Fitting a nanobody to a helix and strand of a DUF1828 protein

The site considered here, on a DUF1828 domain-containing protein from the Bacteroidota/Chlorobiota group, mixes nonpolar side chains with charged and polar ones across a helix, a strand and their adjoining loops. A binder must cover the nonpolar surface while leaving each polar group either a partner or access to water. Every structure described is computed, and every binding outcome is inferred from those predictions rather than measured.

The target sequence is: MKSKASWVELYRNKKGVIYQCENTHKFIVEFGGTTTFFTFQQFKDFGRVIAQINLNVMLERIERAFDVEIIYLPQNDQIYQLEVCEVYYLKDLLAGAKAFLELNSLLHELAISAFETENCSIA

The starting nanobody, of 112 residues, is: EVQLVESGGGLVQAGGSLRLSCVASGITPDLNKMAWYRQPPGNERDWVATILYDVPFYADSVKGRFTVSRDNAKNTLYLQMNSLEPEDTATYYCWDIRRDIWGQGTLVTVSS

In silico complex, binder last:
Amino acid sequence: MKSKASWVELYRNKKGVIYQCENTHKFIVEFGGTTTFFTFQQFKDFGRVIAQINLNVMLERIERAFDVEIIYLPQNDQIYQLEVCEVYYLKDLLAGAKAFLELNSLLHELAISAFETENCSIA
Amino acid sequence: EVQLVESGGGLVQAGGSLRLSCVASGITPDLNKMAWYRQPPGNERDWVATILYDVPFYADSVKGRFTVSRDNAKNTLYLQMNSLEPEDTATYYCWDIRRDIWGQGTLVTVSS
Repeated sequence: MKSKASWVELYRNKKGVIYQCENTHKFIVEFGGTTTFFTFQQFKDFGRVIAQINLNVMLERIERAFDVEIIYLPQNDQIYQLEVCEVYYLKDLLAGAKAFLELNSLLHELAISAFETENCSIA
Repeated sequence: EVQLVESGGGLVQAGGSLRLSCVASGITPDLNKMAWYRQPPGNERDWVATILYDVPFYADSVKGRFTVSRDNAKNTLYLQMNSLEPEDTATYYCWDIRRDIWGQGTLVTVSS
């Protein structure tokens, strides 16, 4: 099992945490006692799926016992069975990680631009 | 009660294309969580593709060649299969993930 020392935390909430591995660039989602490894594309697709779960529809069905959202991911050998509260926190977890990545990407682009400007000034 | 019926299978030469259909009856209003599996002759069922809401997922062996889609107005799930190879020979099944209901299958044979 790989050491968490190479995993950079992107976002954390009450129910889980998302990391990105520095070595493999894979995303690690720890949620509700399960751990799932995603490639970048799989992570984006997972986020799109979770974002489309309609909490209002689930709340209208809360009167039914054991009503859960089932998300089956054969590529990741994982099935998520999510109650309304878990869907809420998983949406938050994924949105937070996405926001962190977007901010870091912007900061990286600014640092690259500053480096390129400095090189041009020296030259 | 939900029933799934696959169609569109047949014999095709390598490099050819087929479009499979899976018609759902008794499902109203959605095909939001559906999958395609295939069973090659004498082998276990293998995952092919999944569609969750509007997000498709594909096995590595079919990525770029197969496309899953659906038409909710017709309660129909599709699998467009292009650049077919003999290794794609199998009985193809659609699966309603939430209800754990399978269709009867449609045979696809790809000749070299």

Numbering is sequential along each chain and follows no antibody scheme. Each variant is built on, and compared with, the best design so far, called the incumbent.

The first variant changes binder Lys33 to Tyr in CDR1, where the lysine forms a salt bridge with target Glu69 and a hydrogen bond to the backbone of Ile70. Predicted binding is preserved, and the starting design remains the incumbent. The tyrosine hydrogen-bonds to Glu69 and lies against it and Ile71. This packing may offset the loss of the charge pair and of several polar contacts elsewhere.

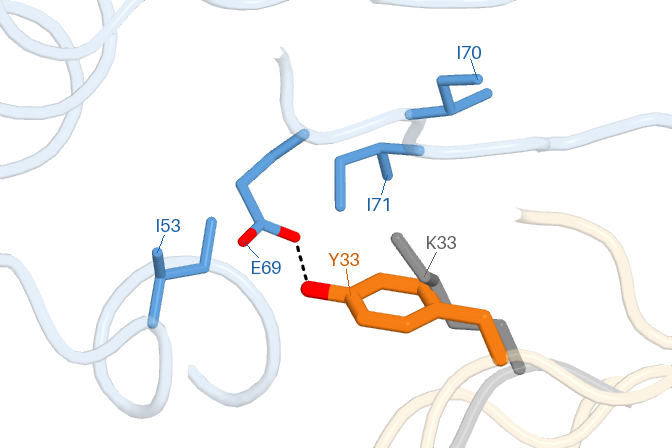
Lys33 to Tyr beside target Glu69, Ile70 and Ile71, with the old side chain gray, the new one orange and target residues blue. In every panel, a dashed line is a polar contact in that particular model; only those that persist from model to model count as bonds in the text.

Binder Asp54 to Ala in CDR2 is paired with Arg98 to His in CDR3. The aspartate makes a salt bridge with target Arg48 and a hydrogen bond to Gln52, while the arginine pairs with target Asp67 and bonds to the Val68 backbone. Carrying both, the modelled complex appears less stable than the incumbent. Ala54 has no steady contact, and His98 only grazes target Val68 and Ile70. The lost polar bonds probably matter, although the cost cannot be assigned to either substitution.

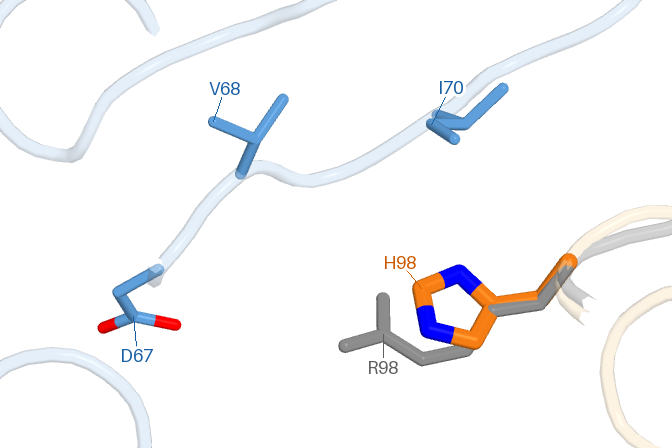
Arg98 to His beside target Asp67, Val68 and Ile70.

Binder Tyr53 to Leu replaces a CDR2 ring that rests on target Val49, Gln52 and Ile53 and hydrogen-bonds to Glu69. When it is introduced, the predicted complex is far weaker. No reliable binding arrangement emerges, so new contacts cannot be read. A shorter, branched side chain may be unable to cover the surface that the flat ring spans.

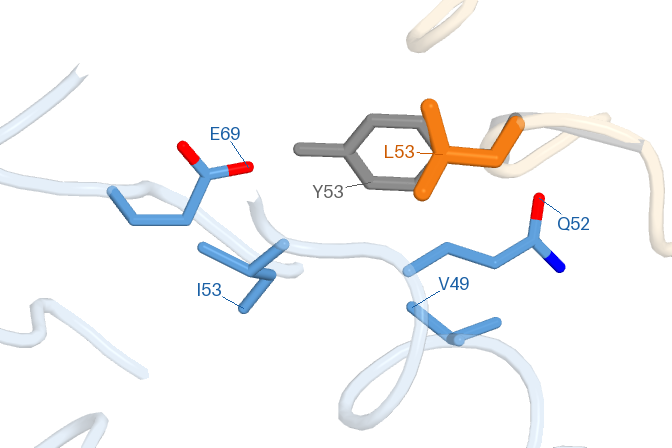
Tyr53 to Leu, laid onto the incumbent's pose, with target Val49, Gln52, Ile53 and Glu69.

Another variant combines binder Thr50 to Phe in CDR2 with Ile97 to Phe in CDR3. The threonine scarcely reaches target Tyr72 and Pro74, and the isoleucine lies against Tyr72. Set against the incumbent, it is predicted to be a roughly equivalent binder and is not retained. Phe50 meets target Tyr72 and Pro74, and Phe97 meets Ile70 and Tyr72. Losses elsewhere, including the hydrogen bond from binder Tyr37 to target Tyr72, plausibly cancel the added packing.

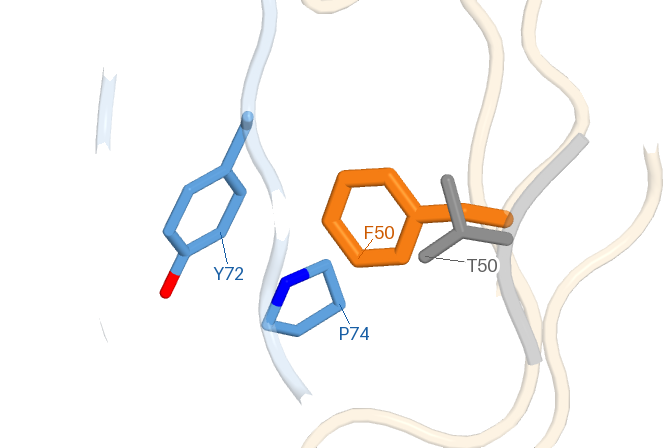
Thr50 to Phe beside target Tyr72 and Pro74.

Binder Phe57 to Gln removes a CDR2 ring that contacts target Asp45, Val49 and Leu73. It leaves the computed hold on the target about as it was, and phenylalanine stays. The glutamine only brushes the target from Tyr72 to Gln75, and binder Arg98 loses its bonds to target Asp67 and Val68. The contacts do not explain why so little changes.

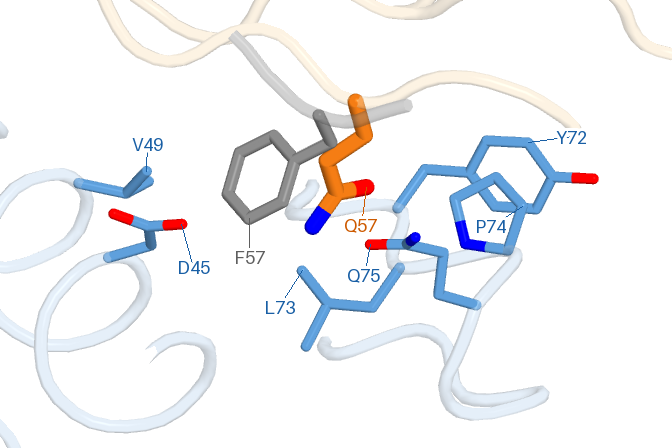
Phe57 to Gln with target Asp45, Val49 and the stretch from Tyr72 to Gln75.

Binder Tyr53 to Gln puts a flexible amide in place of the phenol that touches target Val49, Gln52, Ile53 and Glu69. Predicted binding is greatly diminished, and the nanobody cannot be placed with confidence. Glutamine can form hydrogen bonds, which suggests that this ability alone is no replacement for the ring.

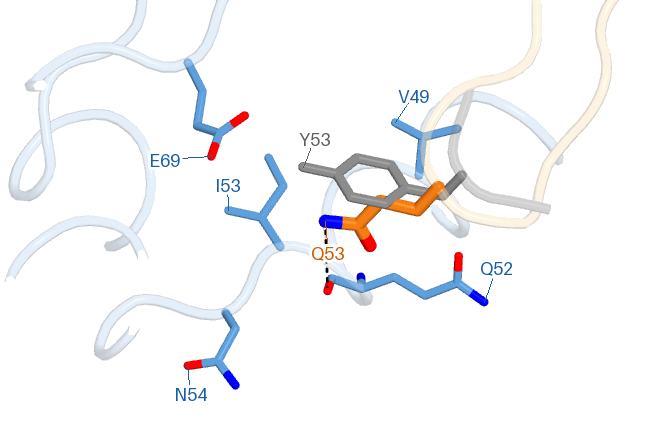
Tyr53 to Gln near target Val49, Gln52, Ile53 and Glu69.

Binder Tyr53 to Arg is tried together with Ile97 to Trp, altering both the ring at the end of the target helix and a contact with target Tyr72. With these substitutions, the modelled complex appears far less stable than the incumbent, and its geometry is uncertain. A charge against partly nonpolar surface at position 53 is a likely cause, but the tryptophan may contribute.

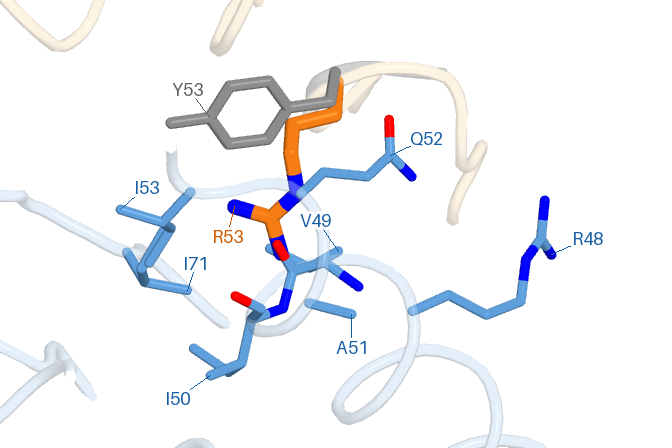
Tyr53 to Arg, superimposed on the incumbent's pose, with target Val49, Gln52, Ile53 and Ile71.

Binder Tyr53 to Glu places an acid where the tyrosine covers target Val49, Gln52 and Ile53 and bonds to Glu69. Once it is introduced, the computed complex is much weaker, with no dependable pose. Repulsion from Glu69 is possible, but the missing ring is the simpler inference, since nonpolar, polar and charged replacements have all fared badly.

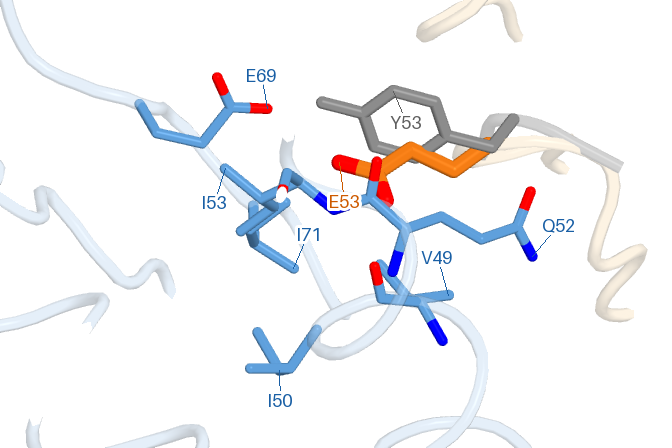
Tyr53 to Glu, laid onto the incumbent's pose, with target Val49, Gln52, Ile53 and Glu69.

Binder Leu52 to Tyr changes a CDR2 residue that sits against target Val49. This variant is predicted to be a stronger binder and becomes the incumbent. The tyrosine keeps Val49, reaches Ile71 and hydrogen-bonds to the backbone of target Tyr72. Spanning helix and strand probably outweighs the hydrogen bonds lost from binder Tyr37 to target Tyr72 and from binder Tyr53 to target Glu69.

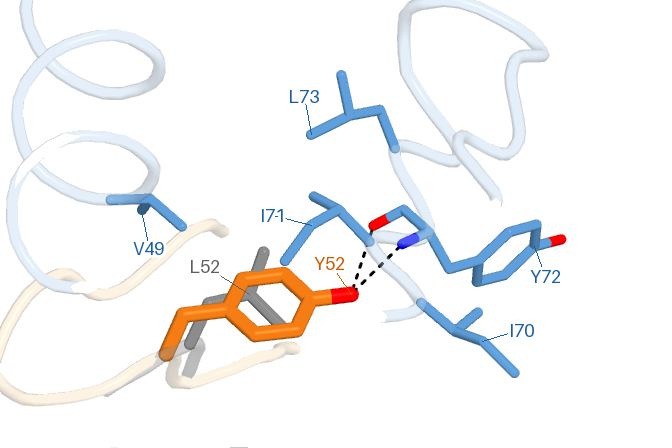
Leu52 to Tyr beside target Val49, Ile71 and Tyr72.

With Tyr52 in place, binder Val55 to Lys is combined with Phe57 to Glu in CDR2. Both original residues touch target Asp45 and Val49, the valine also meeting Arg48 and the phenylalanine Leu73. The pair leaves the predicted hold far looser, without a trustworthy pose. Burying charges over Val49 could be costly, as could bringing lysine near Arg48 or glutamate near Asp45, but these effects cannot be separated.

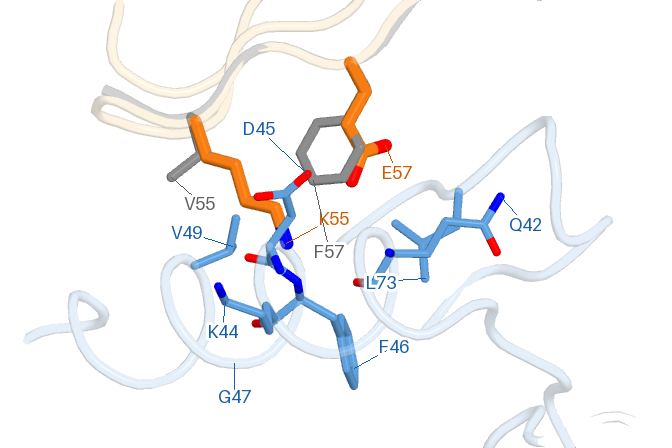
Val55 to Lys and Phe57 to Glu, overlaid on the incumbent's pose, with target Asp45, Val49 and Leu73.

Binder Phe57 to Trp enlarges the ring lying on target Asp45, Val49 and Leu73. Computed binding is diminished. The indole keeps Asp45 and Leu73 but trades Val49 for Phe46. Because glutamine also gave up Val49, at no evident cost, awkward bulk is a likelier explanation than that lost contact alone.

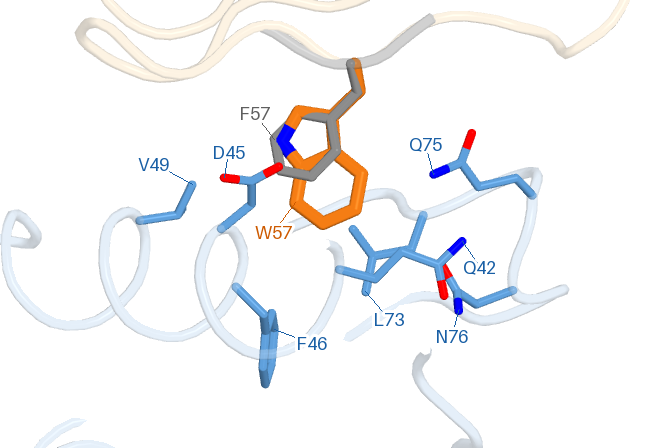
Phe57 to Trp among target Asp45, Phe46, Val49 and Leu73.

Binder Tyr53 to Phe removes the hydroxyl from a residue that now contacts target Val49, Gln52 and Ile53. The modelled complex appears about as stable as the incumbent, which keeps its tyrosine. Phenylalanine makes the same contacts, supporting the inference that the aromatic ring is what matters here.

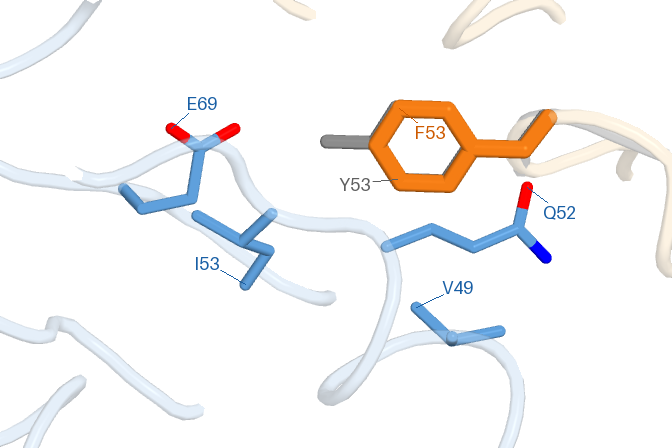
Tyr53 to Phe with target Val49, Gln52, Ile53 and Glu69.

Binder Lys33 to Val exchanges the salt-bridge partner of target Glu69 for a small nonpolar residue. With this substitution, the predicted complex is far weaker. Valine hardly reaches Glu69 or Ile70, binder Arg98 takes up a salt bridge with Glu69, and binder Tyr53 leaves target Val49. Unlike tyrosine, valine seems too short to repay the lost charge pair with packing.

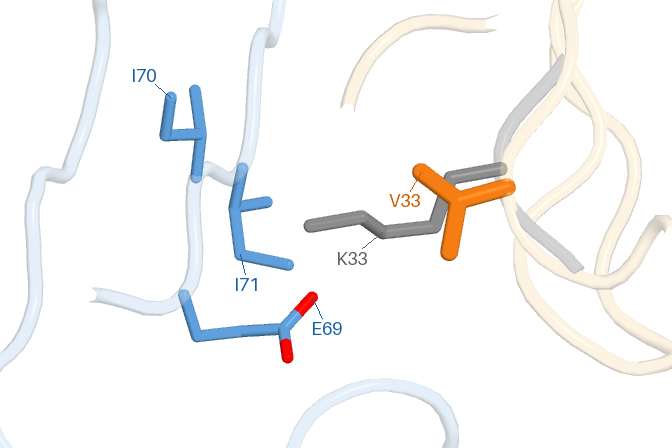
Lys33 to Val beside target Glu69, Ile70 and Ile71.

Binder Ile97 to Thr alters a CDR3 residue that has no steady target contact in the current incumbent. The variant is predicted to bind more strongly and is carried forward, so the incumbent now holds Tyr52 and Thr97. The threonine settles against target Tyr72. Its smaller, more polar side chain may fit this spot more easily, although no hydrogen bond to the target appears.

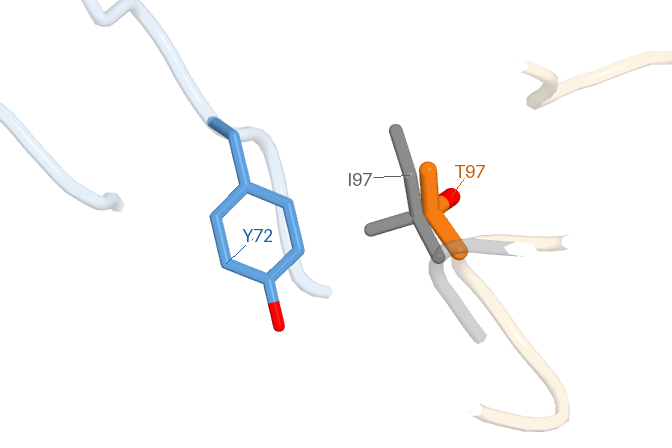
Ile97 to Thr beside target Tyr72.

Binder Trp95 to Phe changes the CDR3 ring that rests on target Tyr72. It leaves the computed hold on the target much looser. Phenylalanine makes only glancing contact with Tyr72, suggesting that this position needs the reach and breadth of the indole as well as its aromatic character.

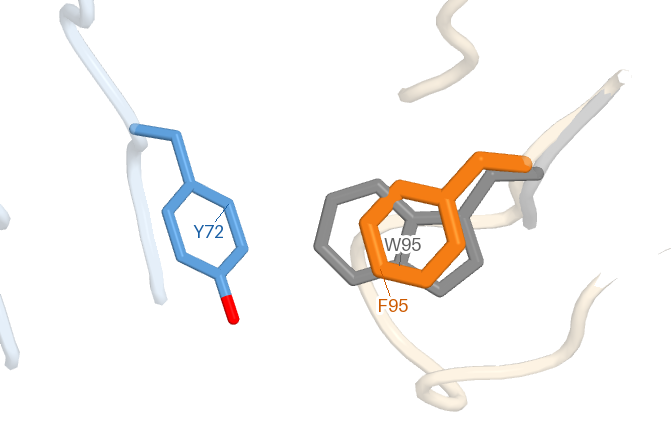
Trp95 to Phe beside target Tyr72.

Binder Lys33 to Phe is combined with Tyr58 to Ala in CDR2. The lysine pairs with target Glu69, and the tyrosine bonds through its backbone to target Gln75. Predicted binding is enhanced, and both substitutions are kept. Phe33 lies against target Glu69 and Ile71, and Ala58 retains the backbone bond, while binder Tyr53 loses target Val49. Ring packing plausibly replaces the salt bridge, but tyrosine at position 33 was only neutral in the starting design, and neither substitution can be credited alone.

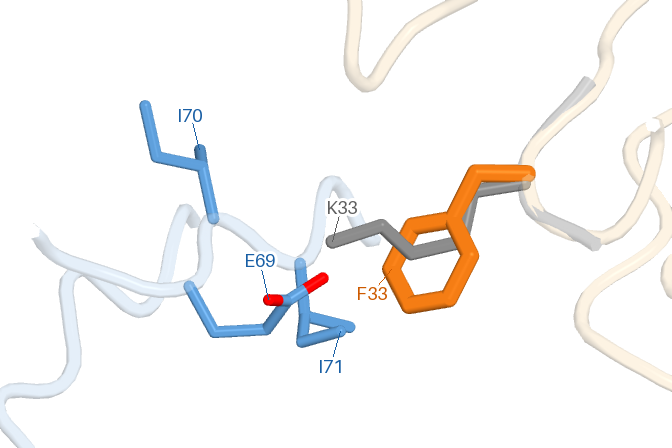
Lys33 to Phe beside target Glu69, Ile70 and Ile71.

The best design overall carries Lys33 to Phe, Leu52 to Tyr, Tyr58 to Ala and Ile97 to Thr. It is predicted to bind far better than the start, through a confidently modelled interface.

Its sequence is: EVQLVESGGGLVQAGGSLRLSCVASGITPDLNFMAWYRQPPGNERDWVATIYYDVPFAADSVKGRFTVSRDNAKNTLYLQMNSLEPEDTATYYCWDTRRDIWGQGTLVTVSS

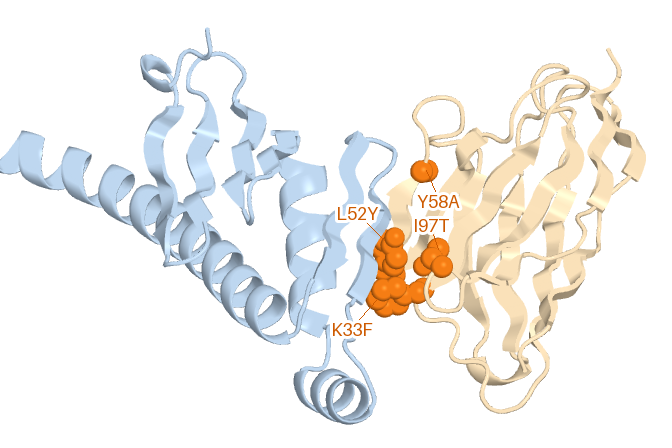
The whole final complex, with the target pale blue, the binder pale orange and the side chains that differ from the start as orange spheres.

The predictions favor a binder that covers this site with aromatic side chains of particular sizes. In CDR2, they favor tyrosine at position 52 to link target Val49 with the strand, and tyrosine or phenylalanine at 53 against target Gln52 and Ile53. In CDR3, they favor tryptophan at 95 and threonine at 97, both against target Tyr72. Binder position 33 appears to need enough length to engage target Glu69, through either a positive charge or a ring that also covers Ile71.

Around these positions, the favored design keeps Val55 and Phe57 on the target helix and framework Trp47 on target Pro74 and Gln75. Binder Asp54 bonds to target Arg48 and Gln52, while binder Asp60 and the backbone at 58 bond to target Gln75. Binder Arg98 pairs with target Glu69, though it lies close to the like charge of Arg61. In the binder, the predictions disfavor a nonaromatic residue at 53, valine at 33, a smaller ring at 95 and a larger one at 57. They also weigh against placing lysine at 55 together with glutamate at 57, and against removing the salt bridges at 54 and 98 together.